# Side-chain swaps in an antibody Fv against an Alba-like protein

The target was the DNA/RNA-binding protein Alba-like domain-containing protein from Acidilobus.

Target sequence: MESRSRINVTSSSSAEDYALQAILEFNKGFKQVELYADSDDACKLVDVYLIMKQRMGEALRVVSADVGSSRPRGRNAGYLSIIIERLA

Starting Fv, with heavy (HC) and light (LC) chains each numbered sequentially: VH: QVQLVESGGGVVQPGRSLRLSCAASGFTFKKTWMHWVRQAPGKGLEWVAVISGRSGKTYSVDSVKGRFTISRDNSKNTLFLQMNSLRAEDTAVYYCAKEGIGIGIGLHLDVWGQGTTVTVSS VL: QSVLTQPPSVSAAPGQKVTISCSGSSSNTGSGFVSWYQQLPGTAPKLLIYDENKRLSGIPDRFSGSKSGTSTTLGITGLQTGDEADYYCGTINLSSHSIVFGGGTKLTVL

Here is the predicted structure of the unmutated complex.
Amino acid sequence: MESRSRINVTSSSSAEDYALQAILEFNKGFKQVELYADSDDACKLVDVYLIMKQRMGEALRVVSADVGSSRPRGRNAGYLSIIIERLA
Amino acid sequence: QVQLVESGGGVVQPGRSLRLSCAASGFTFKKTWMHWVRQAPGKGLEWVAVISGRSGKTYSVDSVKGRFTISRDNSKNTLFLQMNSLRAEDTAVYYCAKEGIGIGIGLHLDVWGQGTTVTVSS
Amino acid sequence: QSVLTQPPSVSAAPGQKVTISCSGSSSNTGSGFVSWYQQLPGTAPKLLIYDENKRLSGIPDRFSGSKSGTSTTLGITGLQTGDEADYYCGTINLSSHSIVFGGGTKLTVL
Repeated sequence: MESRSRINVTSSSSAEDYALQAILEFNKGFKQVELYADSDDACKLVDVYLIMKQRMGEALRVVSADVGSSRPRGRNAGYLSIIIERLA
Repeated sequence: QVQLVESGGGVVQPGRSLRLSCAASGFTFKKTWMHWVRQAPGKGLEWVAVISGRSGKTYSVDSVKGRFTISRDNSKNTLFLQMNSLRAEDTAVYYCAKEGIGIGIGLHLDVWGQGTTVTVSS
Repeated sequence: QSVLTQPPSVSAAPGQKVTISCSGSSSNTGSGFVSWYQQLPGTAPKLLIYDENKRLSGIPDRFSGSKSGTSTTLGITGLQTGDEADYYCGTINLSSHSIVFGGGTKLTVL
């Protein structure tokens, strides 16, 4: 089992749906989940994290948060990444 | 101190509508995911619908999709269930319940109302 | 298929111990985050145990939860006549934002 699962947050689903998907990755046994979004979806990524925090409370810890740029299809675009883990 | 009080139940004919209300107090309502759960006479618990905190995204069991609408008014700390096209099989006690906050990673309903009875009969 | 299976009834004398099982598929609903609810006659359900084995504040320690494989168990020791109730397990439906409940277990204290 990989120690980390990655969820790409896009316009295709709601923040609530992505939050449930992330909780289910923990239920599958992943220790960590990376929530990743391009800058266009960064606000939704924060909403995903906040939904998870509201439902999981102190069982959820932020391992790291990174911002930067990427080059999809040869152009620069911003991204946001939040790596979280379940403590209990 | 946390309280949930349901109202709006009654006896109605098939095909009619009812609107249930749940008055909430003692917690931060607008952040809290709220559920309706029903129990037919002599039967077990059946989850009906949920509305998320903040954004108000909704989900419901397939048997009520298109007929029932869960909603909330955060300014009045009130949860609603609009029930249209009622059928005999919708006869049940309807409970309002809140999700627990900050205590684990599973779904759990830590406070329940006392329920309101809906009877759908000819 | 998301189904939680409980025995329809259990019974024991005051002071004794009972266990109530809750079994489900590990891939969908039995993944380990089970809650237990007590419903006394004529009342609303009340949460006892969440996250398999954590007691809600104010619940006596004679109520306990445990897990073995895909099966979760509610244990009640030192039975009292006031424990006579229906007991339900519940968990996340892995394909939606819903809760799946077991069919319920009637506990009779003889």

Every structure and binding outcome here was predicted, and none was measured.

(1) The candidate containing HC I103F/G104A and LC I92T was predicted to bind far more loosely than the starting design, which remained the template. HC Ile103 and Gly104 had grazed the area around target Met56, and LC Ile92 had brushed target Leu20 and Ile23. The new complex could not be modelled reliably, so no single swap could be blamed.

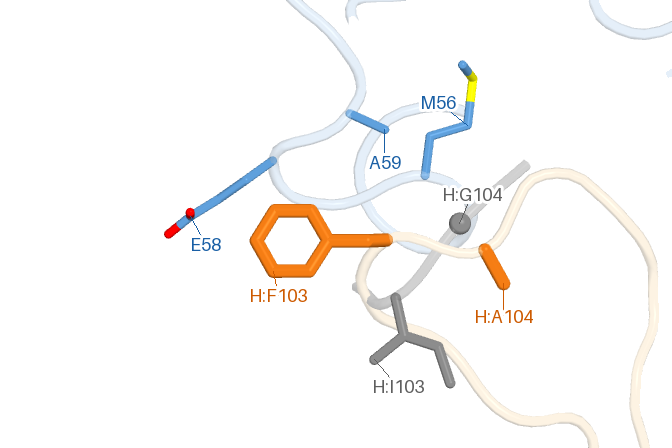
HC I103F/G104A beside target Met56, Glu58 and Ala59, with old side chains gray, new ones orange and target residues blue. The close-ups each come from a single predicted structure, whose polar contacts are dashed; only those that persist from model to model count as bonds in the text.

(2) For HC K57S, the computed call was weaker binding than the template. The long lysine had rested against target Ser14 and Glu16, whereas serine found no lasting partner. Backbone hydrogen bonds appeared elsewhere, but HC Trp33 lost its packing against target Ile51 and Arg55. In this setting, the lost packing apparently outweighed the new bonds.

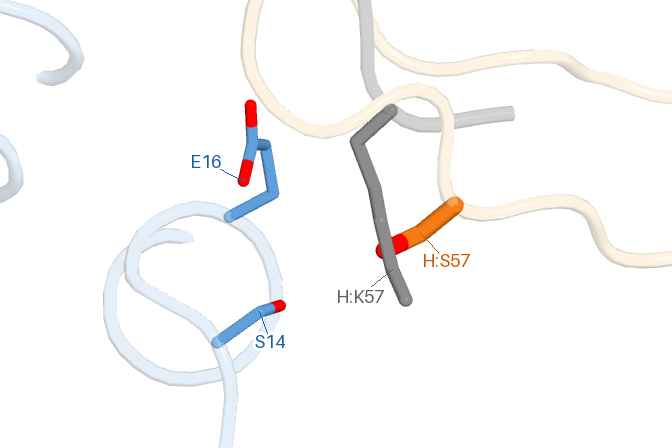
HC K57S beside target Ser14 and Glu16.

(3) The predicted effect of HC W33E/K57N/E99W on binding was strongly unfavorable. HC Trp33 had covered target Glu16, Ile51 and Arg55, HC Lys57 had lain against target Ser14 and Glu16, and HC Glu99 had formed a salt bridge with target Arg55. No dependable model emerged. Removing an aromatic surface and a charge pair while adding an acid near target Glu16 could all have contributed.

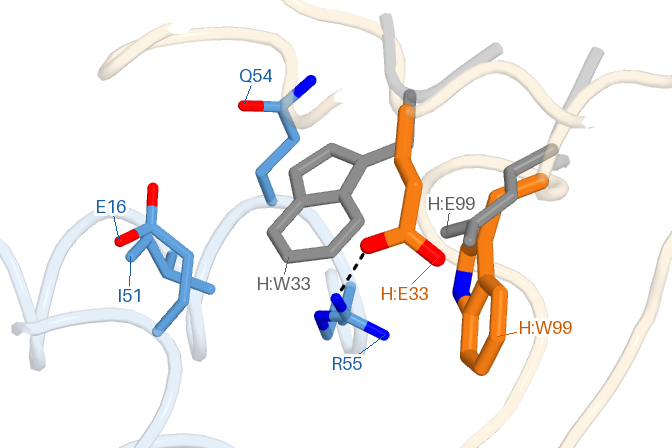
HC W33E/E99W with target Glu16, Ile51, Gln54 and Arg55.

(4) Given HC I103M/I105V and LC L94V, the candidate was expected to surpass the template in binding, and it became the new template. HC Ile103 had only skimmed target Met56; now HC Met103 and Gly102 hydrogen-bonded to target Arg55, backbone to backbone, and HC Gly102 did likewise with target Gln54. The smaller HC Val105 kept isoleucine's contacts with target Met56 and Arg86 and added Ile23 and Phe26, while LC Val94 still met target Leu24. The HC CDR3 loop seemed better seated, though the credit belonged to the set.

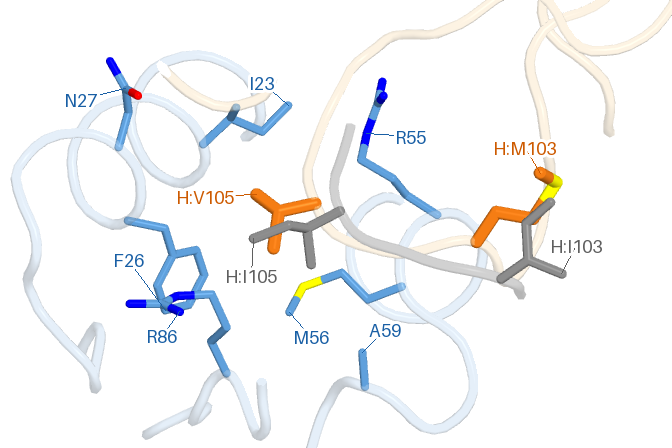
HC I103M/I105V among target Ile23, Phe26, Arg55, Met56 and Arg86.

(5) With HC K57N, the Fv was predicted to bind less readily. Asparagine made a hydrogen bond to target Ser14 but gave up lysine's packing against Ser14 and Glu16, and LC Ile92 came away from target Ile23. The new polar contact probably did not repay those losses.

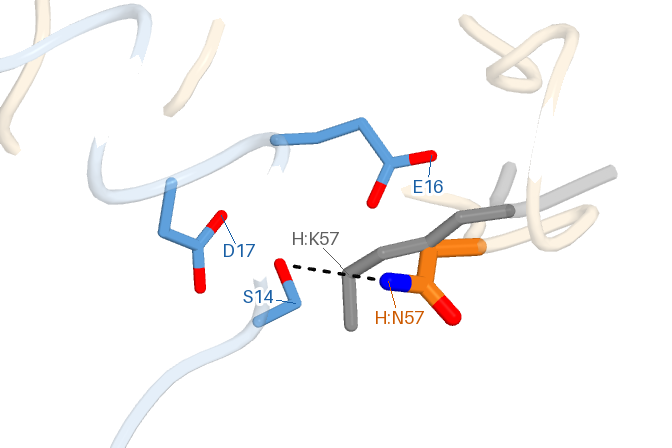
HC K57N near target Ser14, Glu16 and Asp17.

(6) With HC K57S and LC S31T together, predicted binding improved, and both swaps entered the template. HC Ser57 traded lysine's packing for a hydrogen bond to target Asp17. LC Thr31 lightly touched target Asn27, where serine had held no stable contact. Elsewhere, HC Lys31 met target Gln54, HC Trp33 reached target Leu20, and the HC Gly53 backbone bonded to target Glu16. Since HC K57S alone had hurt in candidate 2, its effect may have depended on the intervening swaps, or the threonine may have compensated.

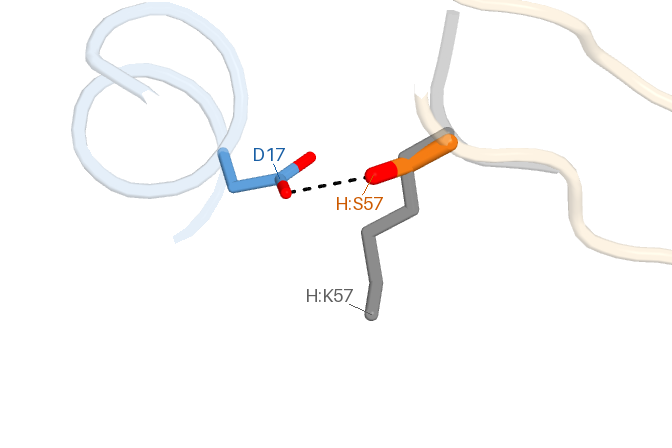
HC K57S with target Asp17, the old binder laid onto the new pose.

(7) The candidate containing HC V105Y and LC F33Q was modelled as binding much more loosely. HC Tyr105 retained valine's partners, added target Ile23 and hydrogen-bonded to target Arg86. LC Gln33, however, only grazed target Asn27, whereas the phenylalanine had lain against target Arg86 and Ala88. Losing that ring was a plausible cause, although a cost from tyrosine's bulk could not be excluded.

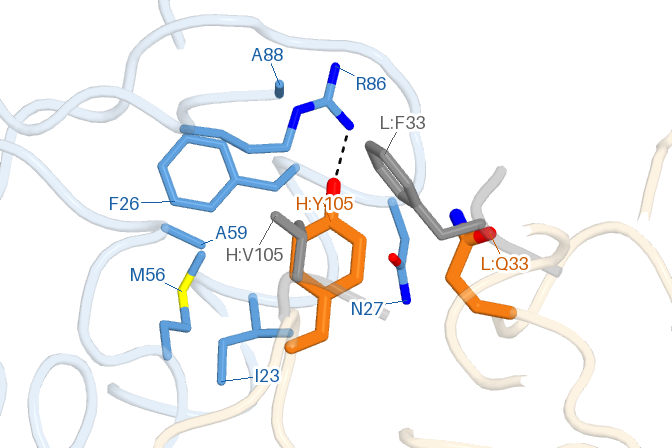
HC V105Y and LC F33Q with target Ile23, Phe26, Asn27, Met56, Arg86 and Ala88.

(8) For HC S57H/M103Y and LC I92L, the computed call was weakened binding. HC His57 leaned on target Glu16 instead of bonding to Asp17, and HC Tyr103 lost the backbone bond to target Arg55. LC Leu92 met target Ile23 in place of Leu24 and Asn27. The Fv shifted and lost backbone bonds to target Glu16, suggesting that the new shapes together fitted the old arrangement poorly.

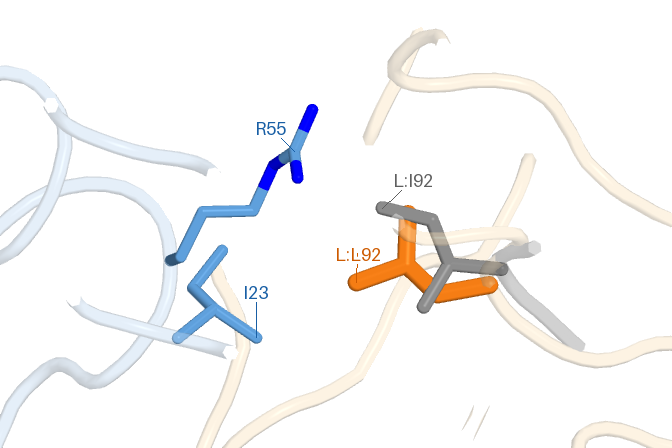
LC I92L with target Ile23 and Arg55, the old binder laid onto the new pose.

(9) The predicted effect of HC S52G and LC I92T was strongly unfavorable. HC Ser52 had both packed against and hydrogen-bonded to target Glu16, which glycine scarcely reached. LC Thr92 merely brushed target Ile23, abandoning isoleucine's hold on Leu24 and Asn27. The Fv moved, and HC Ser57 lost target Asp17. Polar and nonpolar anchors had probably been loosened at once.

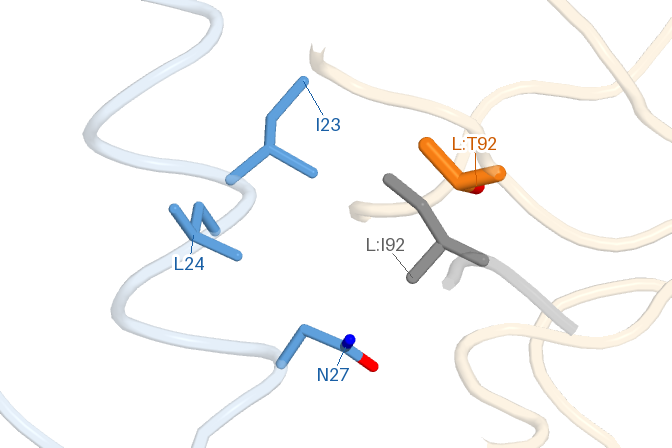
LC I92T beside target Ile23, Leu24 and Asn27.

(10) Given LC T31N, the candidate was expected to roughly equal the template in binding, and the swap was not kept. Threonine had touched target Asn27 lightly, and asparagine made equally faint contact with target Asn27, Lys28 and Gly29. Either small polar residue seemed acceptable here.

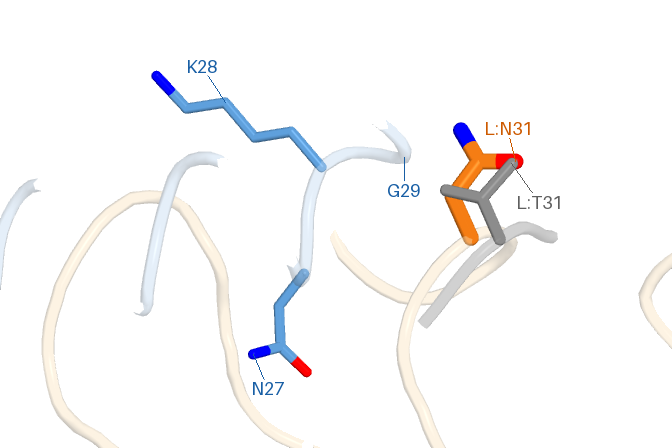
LC T31N beside target Asn27, Lys28 and Gly29.

(11) Carrying HC G53Q/G104V and LC V94E, the Fv was predicted to bind far less readily. HC Gln53 bonded to target Gln54, replacing glycine's backbone bond to target Glu16. HC Val104 sat near target Ile23, Asn27 and Arg86, away from glycine's place by target Arg55, and the repositioned loop lost backbone bonds to target Gln54 and Arg55. LC Glu94 gave up valine's packing against target Asn27 and Lys28. Added bulk at either glycine, or a charge beside nonpolar target Leu24, might have been responsible.

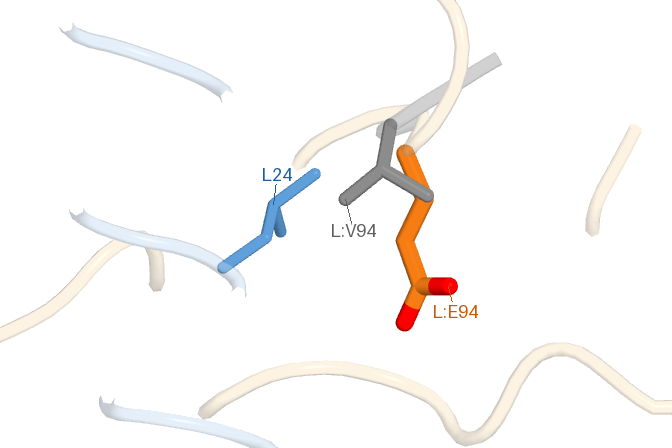
LC V94E with target Leu24, the old binder laid onto the new pose.

(12) With HC G56E, predicted binding improved, and this candidate became the template. Glycine had made no lasting contact. Glutamate lay against target Ser14 and Glu16, hydrogen-bonding to the latter's backbone and also bonding to that residue through its own backbone. HC Arg54 gained a salt bridge with target Asp47 as well. These additions apparently outweighed the repulsion expected between two nearby glutamates.

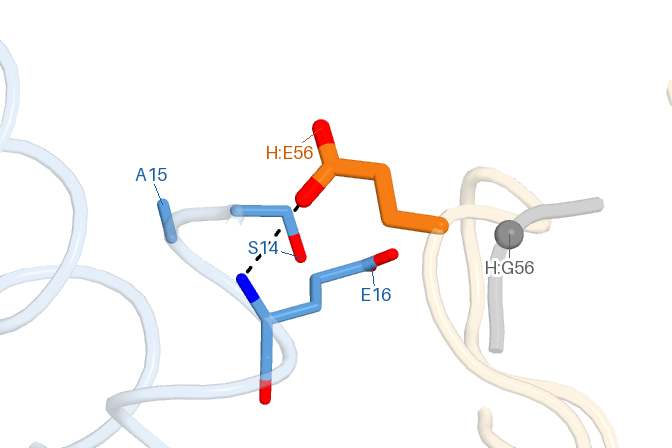
HC G56E beside target Ser14, Ala15 and Glu16.

(13) The candidate containing HC G53A was predicted to bind about as tightly as the template, which stayed unchanged. Alanine preserved glycine's hydrogen bond to target Glu16. Because that bond came from the backbone, a methyl group could presumably be added without gain or harm.

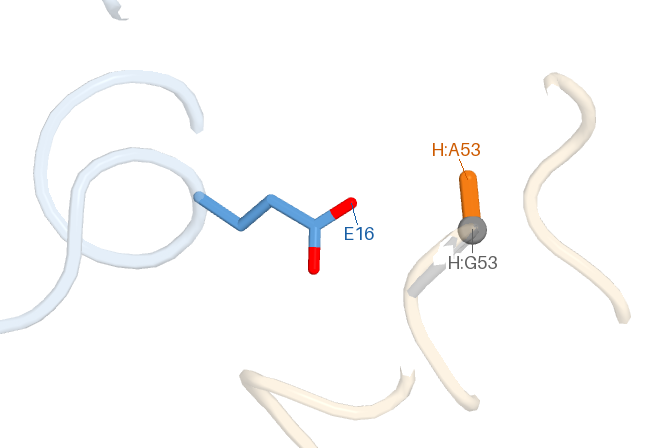
HC G53A beside target Glu16.

(14) For HC R54S, the computed call was weaker binding. Serine kept the backbone bond to target Glu16 and added one through its hydroxyl, but lost arginine's packing there and the salt bridge to target Asp47. HC Glu56 also lost its bonds to target Glu16. A long, positive side chain seemed better suited to this acidic patch.

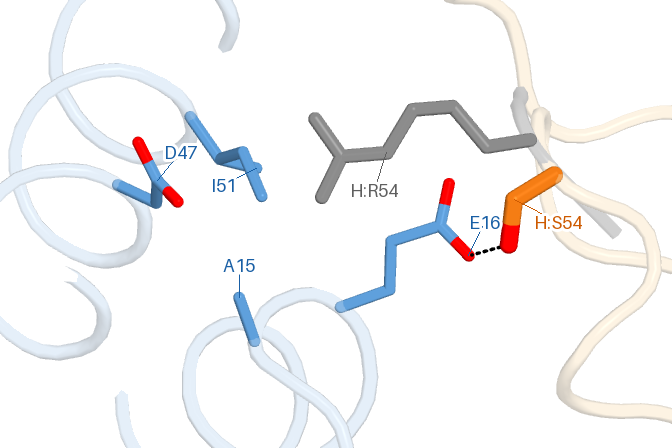
HC R54S with target Ala15, Glu16, Asp47 and Ile51.

(15) The predicted effect of HC I101N/M103I was essentially null, and neither swap was kept. HC Asn101, like isoleucine, only skimmed target Gln54 and Arg55. HC Ile103 lost methionine's backbone bond to target Arg55 and lightly touched Arg55, Met56 and Gly57. That particular bond therefore appeared dispensable.

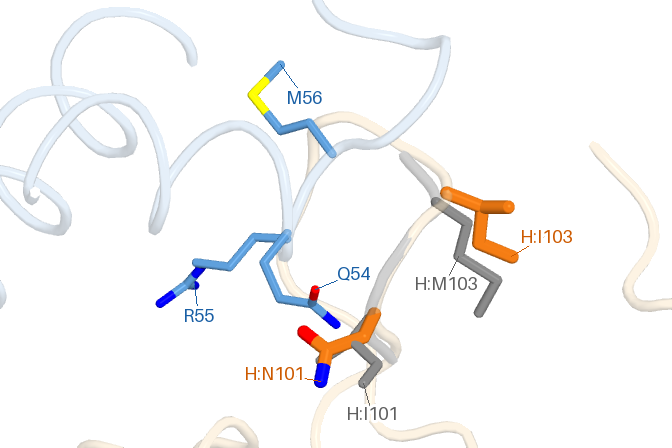
HC I101N/M103I near target Gln54, Arg55 and Met56.

(16) Given HC I101N alone, the candidate was expected to about match the template in binding, and it was set aside. Asparagine now hydrogen-bonded to target Gln54, which isoleucine had only grazed. The bond may simply have replaced one that each group could make with water.

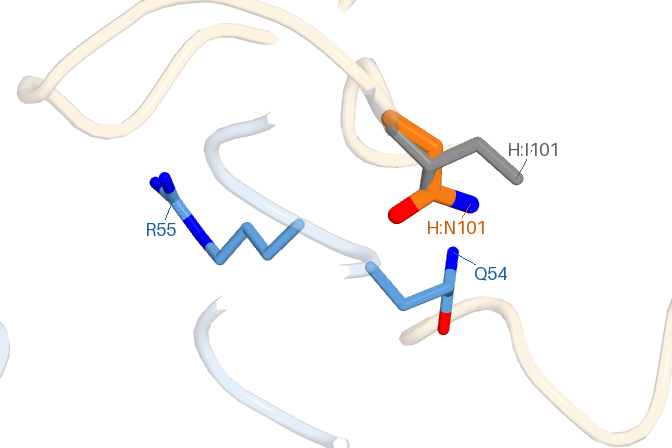
HC I101N beside target Gln54 and Arg55.

(17) Carrying LC I92Q, the Fv was predicted to bind less readily. Glutamine kept isoleucine's packing against target Leu24 but lost that against Asn27, and new hydrogen bonds from the HC did not compensate. Isoleucine's branched, nonpolar shape probably fitted better, a reading consistent with the threonine and leucine candidates, although those had carried other swaps.

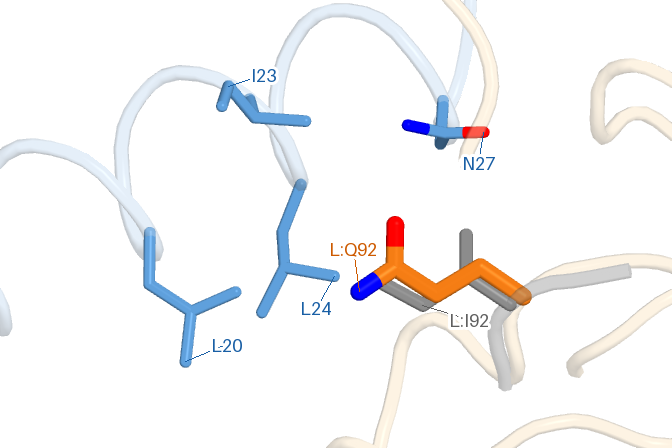
LC I92Q with target Leu20, Ile23, Leu24 and Asn27.

The best design overall was candidate 12, which carried HC G56E/K57S/I103M/I105V and LC S31T/L94V. It was predicted to bind far better than the starting Fv, and its interface was modelled with confidence.

Final sequence: VH: QVQLVESGGGVVQPGRSLRLSCAASGFTFKKTWMHWVRQAPGKGLEWVAVISGRSESTYSVDSVKGRFTISRDNSKNTLFLQMNSLRAEDTAVYYCAKEGIGMGVGLHLDVWGQGTTVTVSS VL: QSVLTQPPSVSAAPGQKVTISCSGSSSNTGTGFVSWYQQLPGTAPKLLIYDENKRLSGIPDRFSGSKSGTSTTLGITGLQTGDEADYYCGTINVSSHSIVFGGGTKLTVL

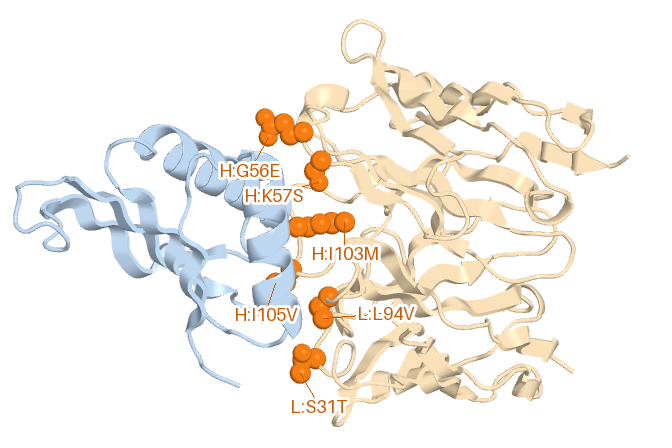
The whole final complex, with the target pale blue, the binder pale orange and side chains that differed from the start as orange spheres.

The predictions favored a binder that engaged three parts of this target. Around acidic target Glu16, Asp17 and Asp47, they favored hydrogen bonds supported by packing: small hydroxyls at HC Ser52 and Ser57, glycine or alanine at HC 53, a long positive side chain at HC Arg54, and HC Glu56, with the HC Trp33 ring alongside. Single swaps supported HC Arg54 and Glu56 most directly, while the value of HC Ser57 seemed to depend on context.

Around target Gln54, Arg55 and Met56, the favored design kept the HC Glu99 salt bridge, backbone bonds from a glycine-rich loop, and compact, nonpolar HC Val105. Along target Leu20 to Lys28, it used branched hydrophobic residues at LC Ile92 and Val94 and rings at LC His97 and Phe33, the last also reaching target Arg86 and Ala88.

The predictions disfavored replacing HC Arg54 with serine or making LC Ile92 polar. They also disfavored combinations that removed the HC Trp33 or LC Phe33 rings, stripped the HC Ser52 hydroxyl, enlarged HC Gly104, put an aromatic at HC 103 or placed an acid at LC 94. LC 31 and HC 101 tolerated asparagine, but an extra hydrogen bond was generally not predicted to repay lost packing.